# Designing an antibody against kinesin light chain from Dothideomycetes

Target, possibly a single domain of the protein: MEKNFATCYFLIWKYAASLYADGEWKRSGELFAQIKDTSLRVLGEEHPSTLTSMANLASTFWNQGRWKEAEELFVQVKDTSLRVLGEEHPDTLISIANLAAIWKGQDRDDDALQ

Starting heavy and light variable domains, each numbered sequentially: VH: QVQLQESGPGLVKPSETLSLTCTVSGGSISSDIYEWGWIRQPPGKGLEWIGSIFYSGHTDYNPSLKSRVTISVDTSKNQFSLKMNSMTAADTAVYYCARFLFEQSLSPLSGDSYFIDYWGQGTLVTVSS VL: QSALTQPPSVSGAPGQRVAISCTGSSANIVFSFGVHWYQQLPRTAPKLLIYGNNKRPSGVPDRFSGSQSGTSASLVITGLQPEDEADYFCQSYDLSSASWVFGTGTKVTVL

Folding the sequences together gives this model.
């Protein structure tokens, strides 16, 4: 089972991405939540796979109008990336940009300019 | 440095089965992040994906070829293989084995990369009577 | 099955700039796992040149650059050199067909 984790991860990821591309945000989010929960349990909260799945889940919440849930996940990704990778790491900068996009969509321009 | 090398017959008769093997050296075929696959190129033409396999045995195939293609892996020999049934002249091509890599990004769905980082040298397979 | 469209050929003098387009759809350029480029020198296997739209692997000169906008991607070669004469292919993953897709290929000729 665990030696096939990467294979299952890719299969579910590809299907979730296809649903996302088709605008099926809820179904896509359910699959990314499944990936995130499994990766958190198997690999831990700081692992790139866990952070990436959280960012994708947050994006599905954003597209469903679930702004608070999206923000909470992006904040977690940003805080973890900042702590583990440092302020200037490309992934940390990406995580900050994700939050800025959320805040801009909510008319929180003061927060987004940070 | 990983290297991929194709082996098998260069000549196949119409209606027969092509059988090719790719030997991986300088790295292990048993990997959580790599897939192994086959791509072909008819002389003077473009590239066509045939299919790919994880070392666990999971396969993906080009839908237009799926009915006559089988890809397999032998982890003890660090090899993977292609079988293609019912060969015709249209199947004459250089056949490449390749290593496929999925690279993740924190940019949702727009930052991930899924590409070929290493190719074999290629082997010409001619389908002729 | 589906292909990414590239011009059949482009040419330039040494030192010049050439650009190669790669045109597709939302399912294979926009909502995909990036656009990647391979250089195929005469009578050799393809070699990775650009991945993830614009990233250069180690050893690829910075005169090669990539970009993506809308349903199109571009490879730019600046300071064109004789050894750049090759076929160039773009590649993506088409999410709607779950398939690897290659461009039609572009021959770059150095005059």
């Amino acid at each position: 089972m665990e030696k096939n984790f990467a294979t299952c991860y890719f299969l579910i990821w590809k299907y979730a991405a296809s649903l996302y591309a088709d605008g099926e945000w809820k179904r896509s989010g359910e699959l990314f939540a499944q990936i995130k929960d499994t990766s958190l349990r198997v690999l831990g909260e700081e692992h790139p796979s866990t952070l990436t799945s959280m960012a994708n889940l947050a994006s599905t919440f954003w597209n469903q109008g679930r702004w608070k849930e999206a923000e909470e996940l992006f904040v977690q990704v940003k805080d973890t990336s900042l702590r583990v990778l440092g302020e200037e790491h490309p992934d940390t900068l990406i995580s900050i940009a994700n939050l800025a996009a959320i805040w801009k969509g909510q008319d929180r321009d003061d927060d987004a300019l940070q | 440095q990983v290297q991929l090398q194709e082996s098998g017959p260069g000549l196949v008769k119409p209606s027969e089965t092509l059988s090719l093997t790719c030997t991986v050296s300088g790295g292990s075929i048993s990997s959580d992040i790599y897939e192994w696959g086959w791509i072909r190129q008819p002389p003077g033409k473009g590239l066509e994906w045939i299919g790919s396999i994880f070392y666990s045995g999971h396969t993906d195939y080009n839908p237009s070829l799926k009915s006559r293609v089988t890809i397999s892996v032998d982890t003890s020999k660090n090899q993977f293989s292609l079988k293609m049934n019912s060969m015709t002249a249209a199947d004459t091509a250089v056949y490449y084995c390749a290593r496929f890599l999925f690279e993740q990004s924190l940019s949702p769905l727009s930052g991930d990369s899924y590409f070929i980082d290493y190719w074999g040298q290629g082997t010409l397979v001619t389908v002729s009577s | 099955q589906s292909a990414l469209t590239q011009p059949p050929s482009v040419s330039g003098a040494p030192g010049q700039r050439v650009a190669i387009s790669c045109t597709g759809s939302s399912a294979n350029i926009v909502f995909s796992f990036g656009v990647h480029w391979y250089q195929q020198l005469p009578r050799t296997a393809p070699k990775l040149l650009i991945y993830g739209n614009n990233k250069r692997p180690s050893g690829v000169p910075d005169r090669f650059s990539g970009s993506q906008s809308g349903t199109s991607a571009s490879l730019v070669i600046t300071g064109l050199q004789p050894e750049d004469e090759a076929d160039y292919f773009c590649q993506s993953y088409d999410l709607s067909s779950a398939s690897w897709v290659f461009g039609t290929g572009t021959k770059v000729t150095v005059l």

The structures and the effects of mutations described here all come from computer predictions, not measurements.

## Design 1

How do heavy D60E, S107L and P108Y affect the starting antibody?

They are predicted to diminish binding. The model cannot place either antibody reliably on the target, so there are no trustworthy contacts to explain the difference. The start remains the running best.

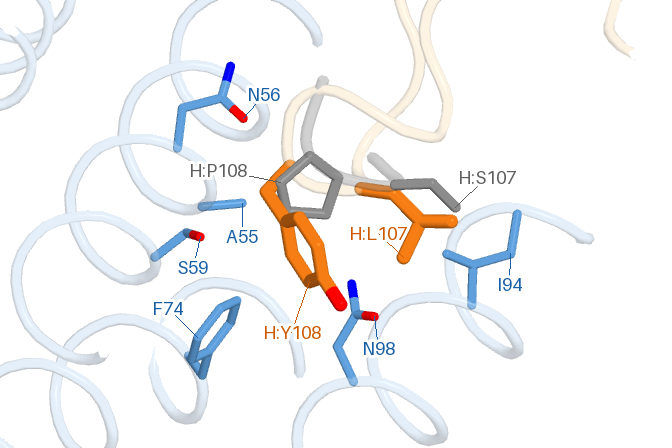
Heavy P108Y and S107L near target N56, S59, F74 and N98, with old side chains gray, new ones orange and target residues blue. These views use one predicted model apiece and draw its polar contacts as dashes; the discussion ignores those that don't recur across predictions.

## Design 2

What happens with heavy L106I, L109N and Y114H, all in CDR-H3?

This antibody is predicted to bind more weakly than the start. The mutations branch one side chain closer to the backbone and make the others more polar, but the binding position stays uncertain and the cause is unknown.

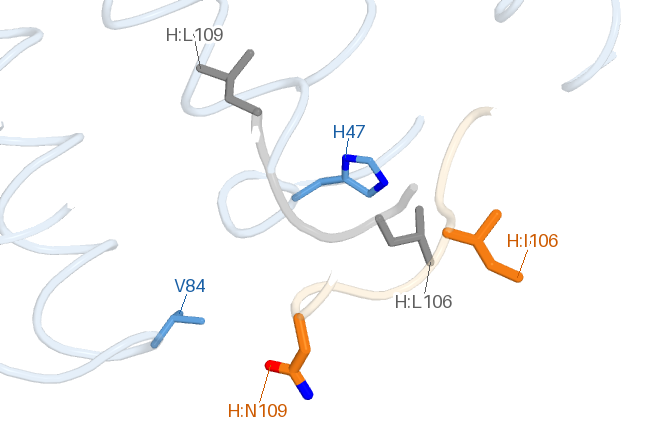
Heavy L106I and L109N near target H47 and V84, with the old binder overlaid on the new pose.

## Design 3

What follows from heavy F54R and F102G together with light L95F?

The set is predicted to be damaging relative to the start. It removes aromatic rings from CDR-H2 and CDR-H3 and adds one to CDR-L3, without producing an interface reliable enough to interpret.

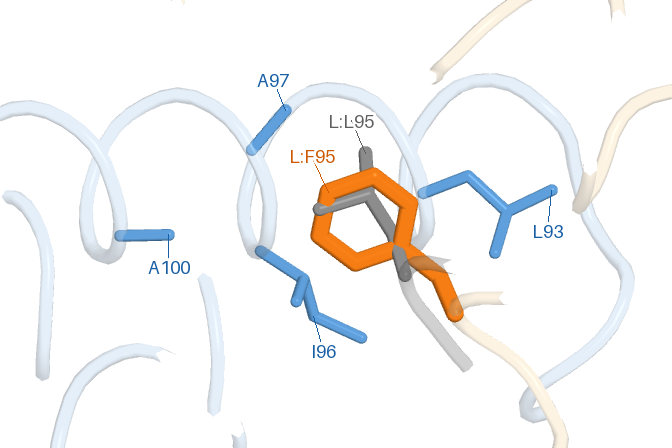
Light L95F near target L93, I96, A97 and A100, with the old binder overlaid on the new pose.

## Design 4

How do heavy F54Q and F102I fare at those same phenylalanines?

Weaker binding than the start is again predicted. The rings may be useful, but they change together and the placement remains unresolved, so neither can be judged alone.

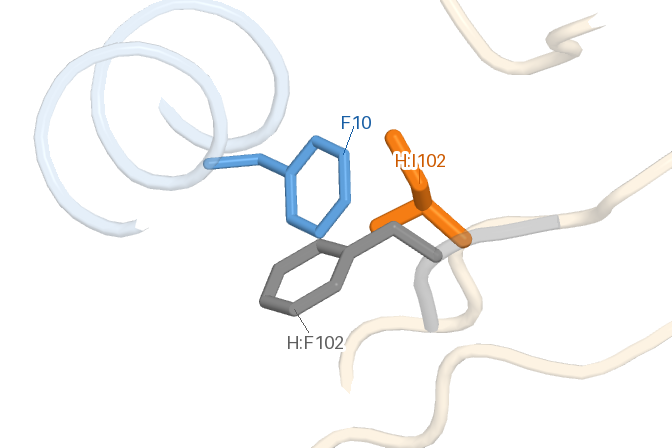
Heavy F102I near target F10, with the old binder overlaid on the new pose.

## Design 5

What is the effect of heavy Q104T and L109V with light Y93Q?

These smaller side chains in CDR-H3 and CDR-L3 are predicted to diminish binding. No dependable contacts emerge to say why, and the start is kept.

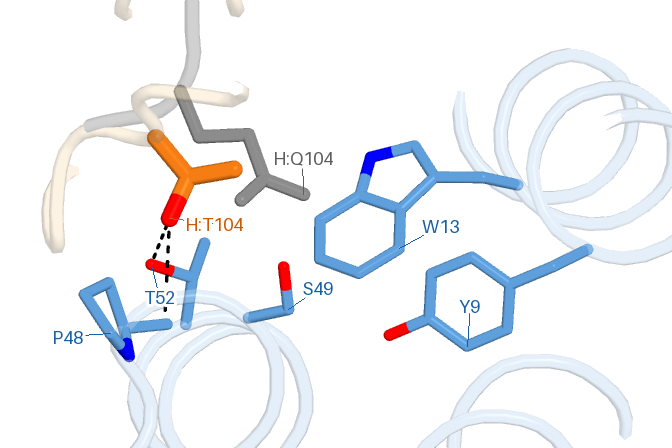
Heavy Q104T near target W13, P48, S49 and T52.

## Design 6

What about heavy E35W and D112P with light Y93R?

This combination is predicted to be damaging as well. It removes acidic groups from CDR-H1 and CDR-H3 and adds a positive charge to CDR-L3, but the complex is still too uncertain to suggest a reason.

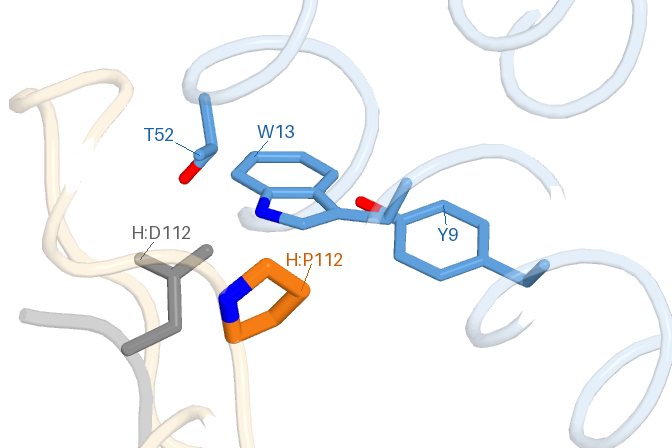
Heavy D112P near target Y9, W13 and T52, with the old binder overlaid on the new pose.

## Design 7

How does the start respond to heavy L106R and D112Q with light L95R?

The trio is predicted to boost binding and becomes the running best. A defined interface now appears.

In CDR-H3, heavy R106 lies against target L51, T52, A55 and D91. It hydrogen-bonds to target T52, S81 and S95, and through its backbone to N98. Heavy Q112 rests on target A17 and hydrogen-bonds to N56. In CDR-L3, light R95 forms a salt bridge with target D22 and hydrogen-bonds to S18, including its backbone.

Arginine's long stem and charged tip can reach polar partners that leucine cannot satisfy. This plausibly anchors the loops, although the mutations share the credit.

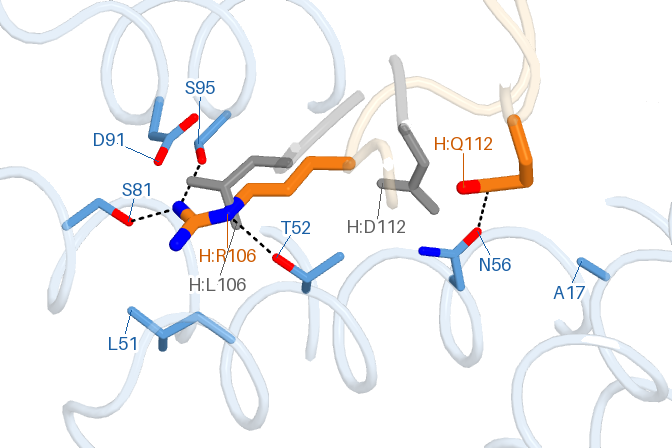
Heavy L106R and D112Q near target A17, L51, T52, N56, S81, D91 and S95.

## Design 8

What if heavy R106L restores the leucine, alongside light A98S?

Binding is predicted to be weaker than for the running best, so both are dropped. The arginine's hydrogen bonds are gone, and the antibody's position becomes uncertain again. Light A98 had no consistent contact, making the loss of heavy R106 the likelier cause.

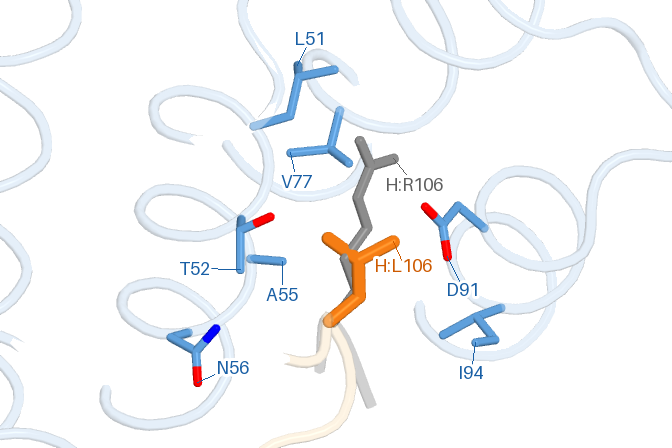
Heavy R106L near target L51, T52, A55, D91 and I94.

## Design 9

What do heavy S105A and L109F do in CDR-H3?

They are predicted to boost binding greatly, and both enter the running best. Heavy L109 had no lasting contact, whereas F109 lies against target W62, A101 and I102. A broad aromatic ring suits this hydrophobic patch. Heavy S105 had a backbone hydrogen bond to target N56, while A105 only grazes Y20, N56 and S59.

The antibody also shifts. Heavy H58 meets target F10, heavy F102 meets A17, and the heavy S107 backbone bonds to S59. Heavy F54 leaves target T7, and heavy R106 gives up its bond to S81 and its packing against D91. The new ring is the likeliest source of the gain, but it is not tested alone.

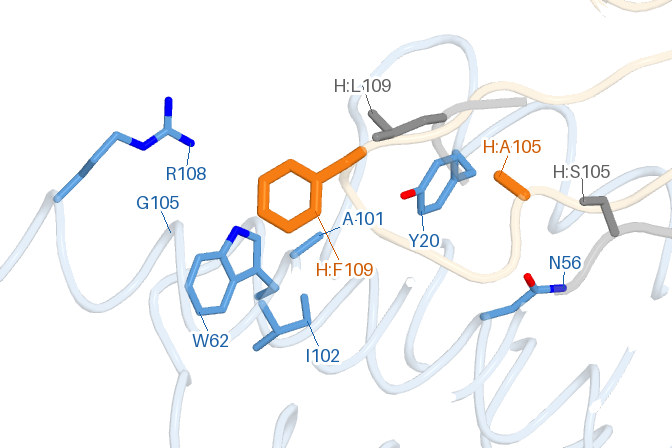
Heavy L109F and S105A near target Y20, N56, W62, A101 and I102.

## Design 10

How do heavy S107L and Q112F with light R95Y compare with the running best?

They are predicted to be highly damaging and are discarded. Heavy L107 lies against target Y20, N56 and S59, with backbone bonds to N56 and N98 replacing the serine's bond to S59. Heavy F112 trades a hydrogen bond to the target A17 backbone for packing against A17, Y20 and F32. Light Y95 still hydrogen-bonds to target D22, but loses the salt bridge and the bonds to S18.

Meanwhile, heavy P108 and F109 both leave target W62. The added bulk may pull CDR-H3 off that patch, compounding the lost charge pair.

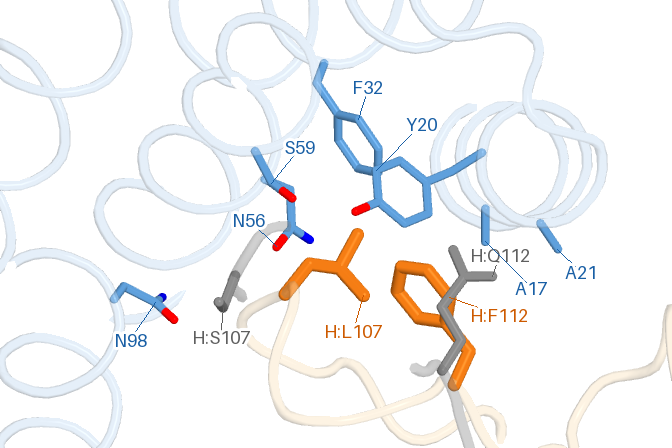
Heavy S107L and Q112F near target A17, Y20, F32, N56, S59 and N98.

## Design 11

What comes of heavy Q104N with light S32N and R95P?

The antibody is predicted to bind far more weakly, leaving the running best unchanged. Heavy Q104 touched target W13 and T52 and hydrogen-bonded to N56, but in the shifted complex N104 retains only W13. Light N32, in CDR-L1, gains contact with target A21.

Light P95 merely brushes target S18. Proline can neither donate hydrogen bonds there nor pair with target D22, so it is a strong suspect. A new salt bridge from heavy D60 to target K14 does not make up the difference.

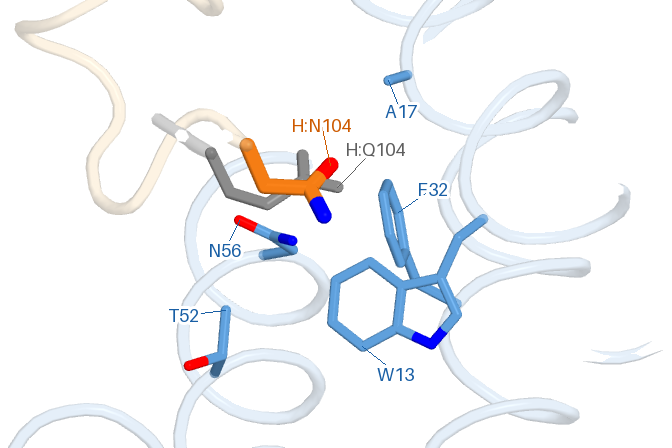
Heavy Q104N near target W13, A17, F32, T52 and N56.

## Design 12

Where do heavy Y55H, S107D and Q112L lead?

A steep drop in binding is predicted, and none is kept. Heavy position 55, in CDR-H2, only skims target A6 with either ring. Heavy D107 loses the backbone bond to target S59 and most of the contact with N98. Heavy L112 swaps its hydrogen bond for packing against target A17 and Y20, while heavy R106 leaves A55.

As in design 10, a larger residue at heavy 107 accompanies a hydrophobic one at 112. Either could unsettle the loop.

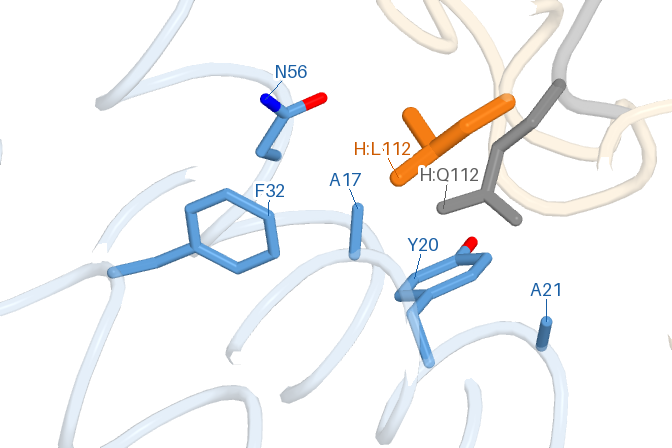
Heavy Q112L near target A17, Y20, A21, F32 and N56.

## Design 13

What results from heavy Q104N and Q112D with light I29T?

Tighter binding is predicted, making this the running best. Heavy N104 gives up target W13 but here keeps T52 and the hydrogen bond to N56, so the shorter amide can serve in this setting. Heavy D112, the original residue, loses the bond to target A17 and hardly reaches it. Light position 29 makes no persistent contact before or after.

Heavy R106 regains a hydrogen bond to target T52, but other contacts disappear, including heavy H58 with target F10 and light F33 with A21. The contacts do not clearly explain the improvement.

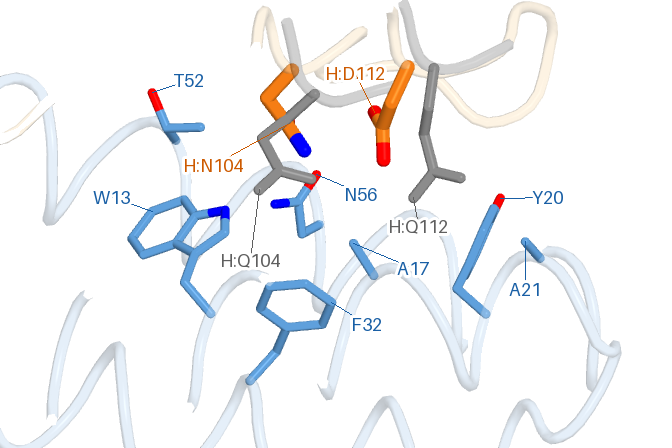
Heavy Q104N and Q112D near target W13, A17, Y20, T52 and N56.

## Design 14

How does CDR-H3 respond to heavy F102Y and Y114L?

The pair is predicted to diminish binding sharply against the running best and is dropped. Heavy F102 rested on target A17, whereas Y102 meets F10. Heavy Y114 hydrogen-bonded to target K14, but leucine has no hydroxyl and makes no stable contact. Light R95 also loses its bond to the target S18 backbone. Either mutation could disturb the fit along this helix.

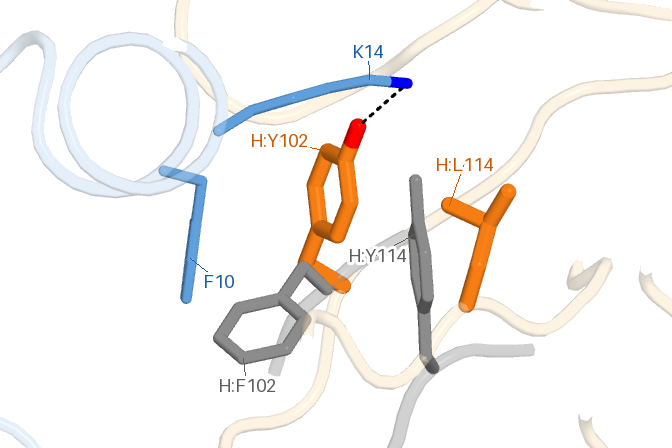
Heavy F102Y and Y114L near target F10 and K14, with the old binder overlaid on the new pose.

## Design 15

What is the outcome of heavy R106T with light S32F?

Much weaker binding is predicted, and the running best stands. Heavy R106 had a salt bridge with target D91 and hydrogen bonds to T52 and N98. The short, neutral T106 keeps no regular contact. The antibody docks differently, and light position 32 moves from grazing target A21 to lying against W13 and T52. A lost anchor would fit design 8, though the new ring may also favor the different orientation.

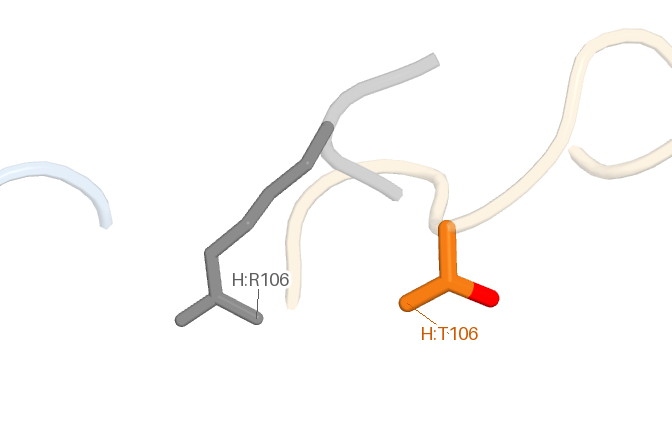
Heavy R106T, with the old binder overlaid on the new pose and no target residue close enough to draw.

## What the predictions favor

Design 13 is the best overall, with a confidently modelled interface, and is predicted to bind far more tightly than the start. It carries heavy Q104N, S105A, L106R and L109F, plus light I29T and L95R.

Final sequences: VH: QVQLQESGPGLVKPSETLSLTCTVSGGSISSDIYEWGWIRQPPGKGLEWIGSIFYSGHTDYNPSLKSRVTISVDTSKNQFSLKMNSMTAADTAVYYCARFLFENARSPFSGDSYFIDYWGQGTLVTVSS VL: QSALTQPPSVSGAPGQRVAISCTGSSANTVFSFGVHWYQQLPRTAPKLLIYGNNKRPSGVPDRFSGSQSGTSASLVITGLQPEDEADYFCQSYDRSSASWVFGTGTKVTVL

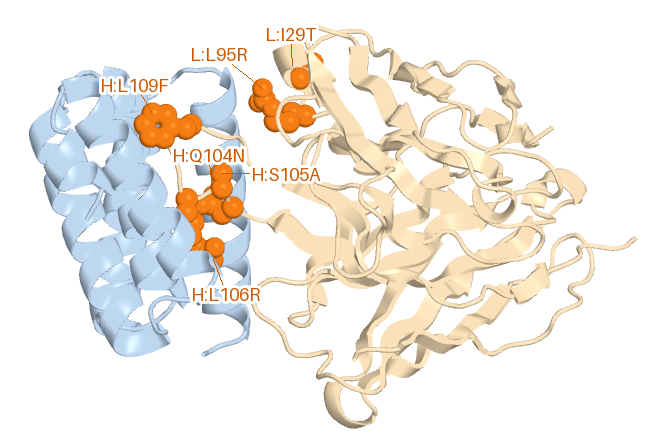
The whole final complex, with the target pale blue, the binder pale orange and side chains that differ from the start shown as orange spheres.

The predictions favor long, positively charged side chains at heavy 106, facing target T52 and D91, and at light 95, facing target S18 and D22. They also favor an aromatic ring at heavy 109 against target W62 and A101, with heavy P108 beside it on S59, W62 and F74. Nearby, an amide at heavy 104 bonds to target N56, and a small serine at heavy 107 bonds to N98.

Along the target's first helix, heavy F54, Y55 and H58 cover A6, T7, F10 and L11, and heavy S56 bonds to T7. Heavy F102 and light F33 meet target A17, while heavy E35 and Y114 supply a negative charge and a hydroxyl for target K14.

The predictions argue against replacing either arginine, enlarging heavy 107, putting a hydrophobic residue at heavy 112, or altering heavy F102 and Y114. Because every design changes several positions, these preferences remain inferences about any single residue.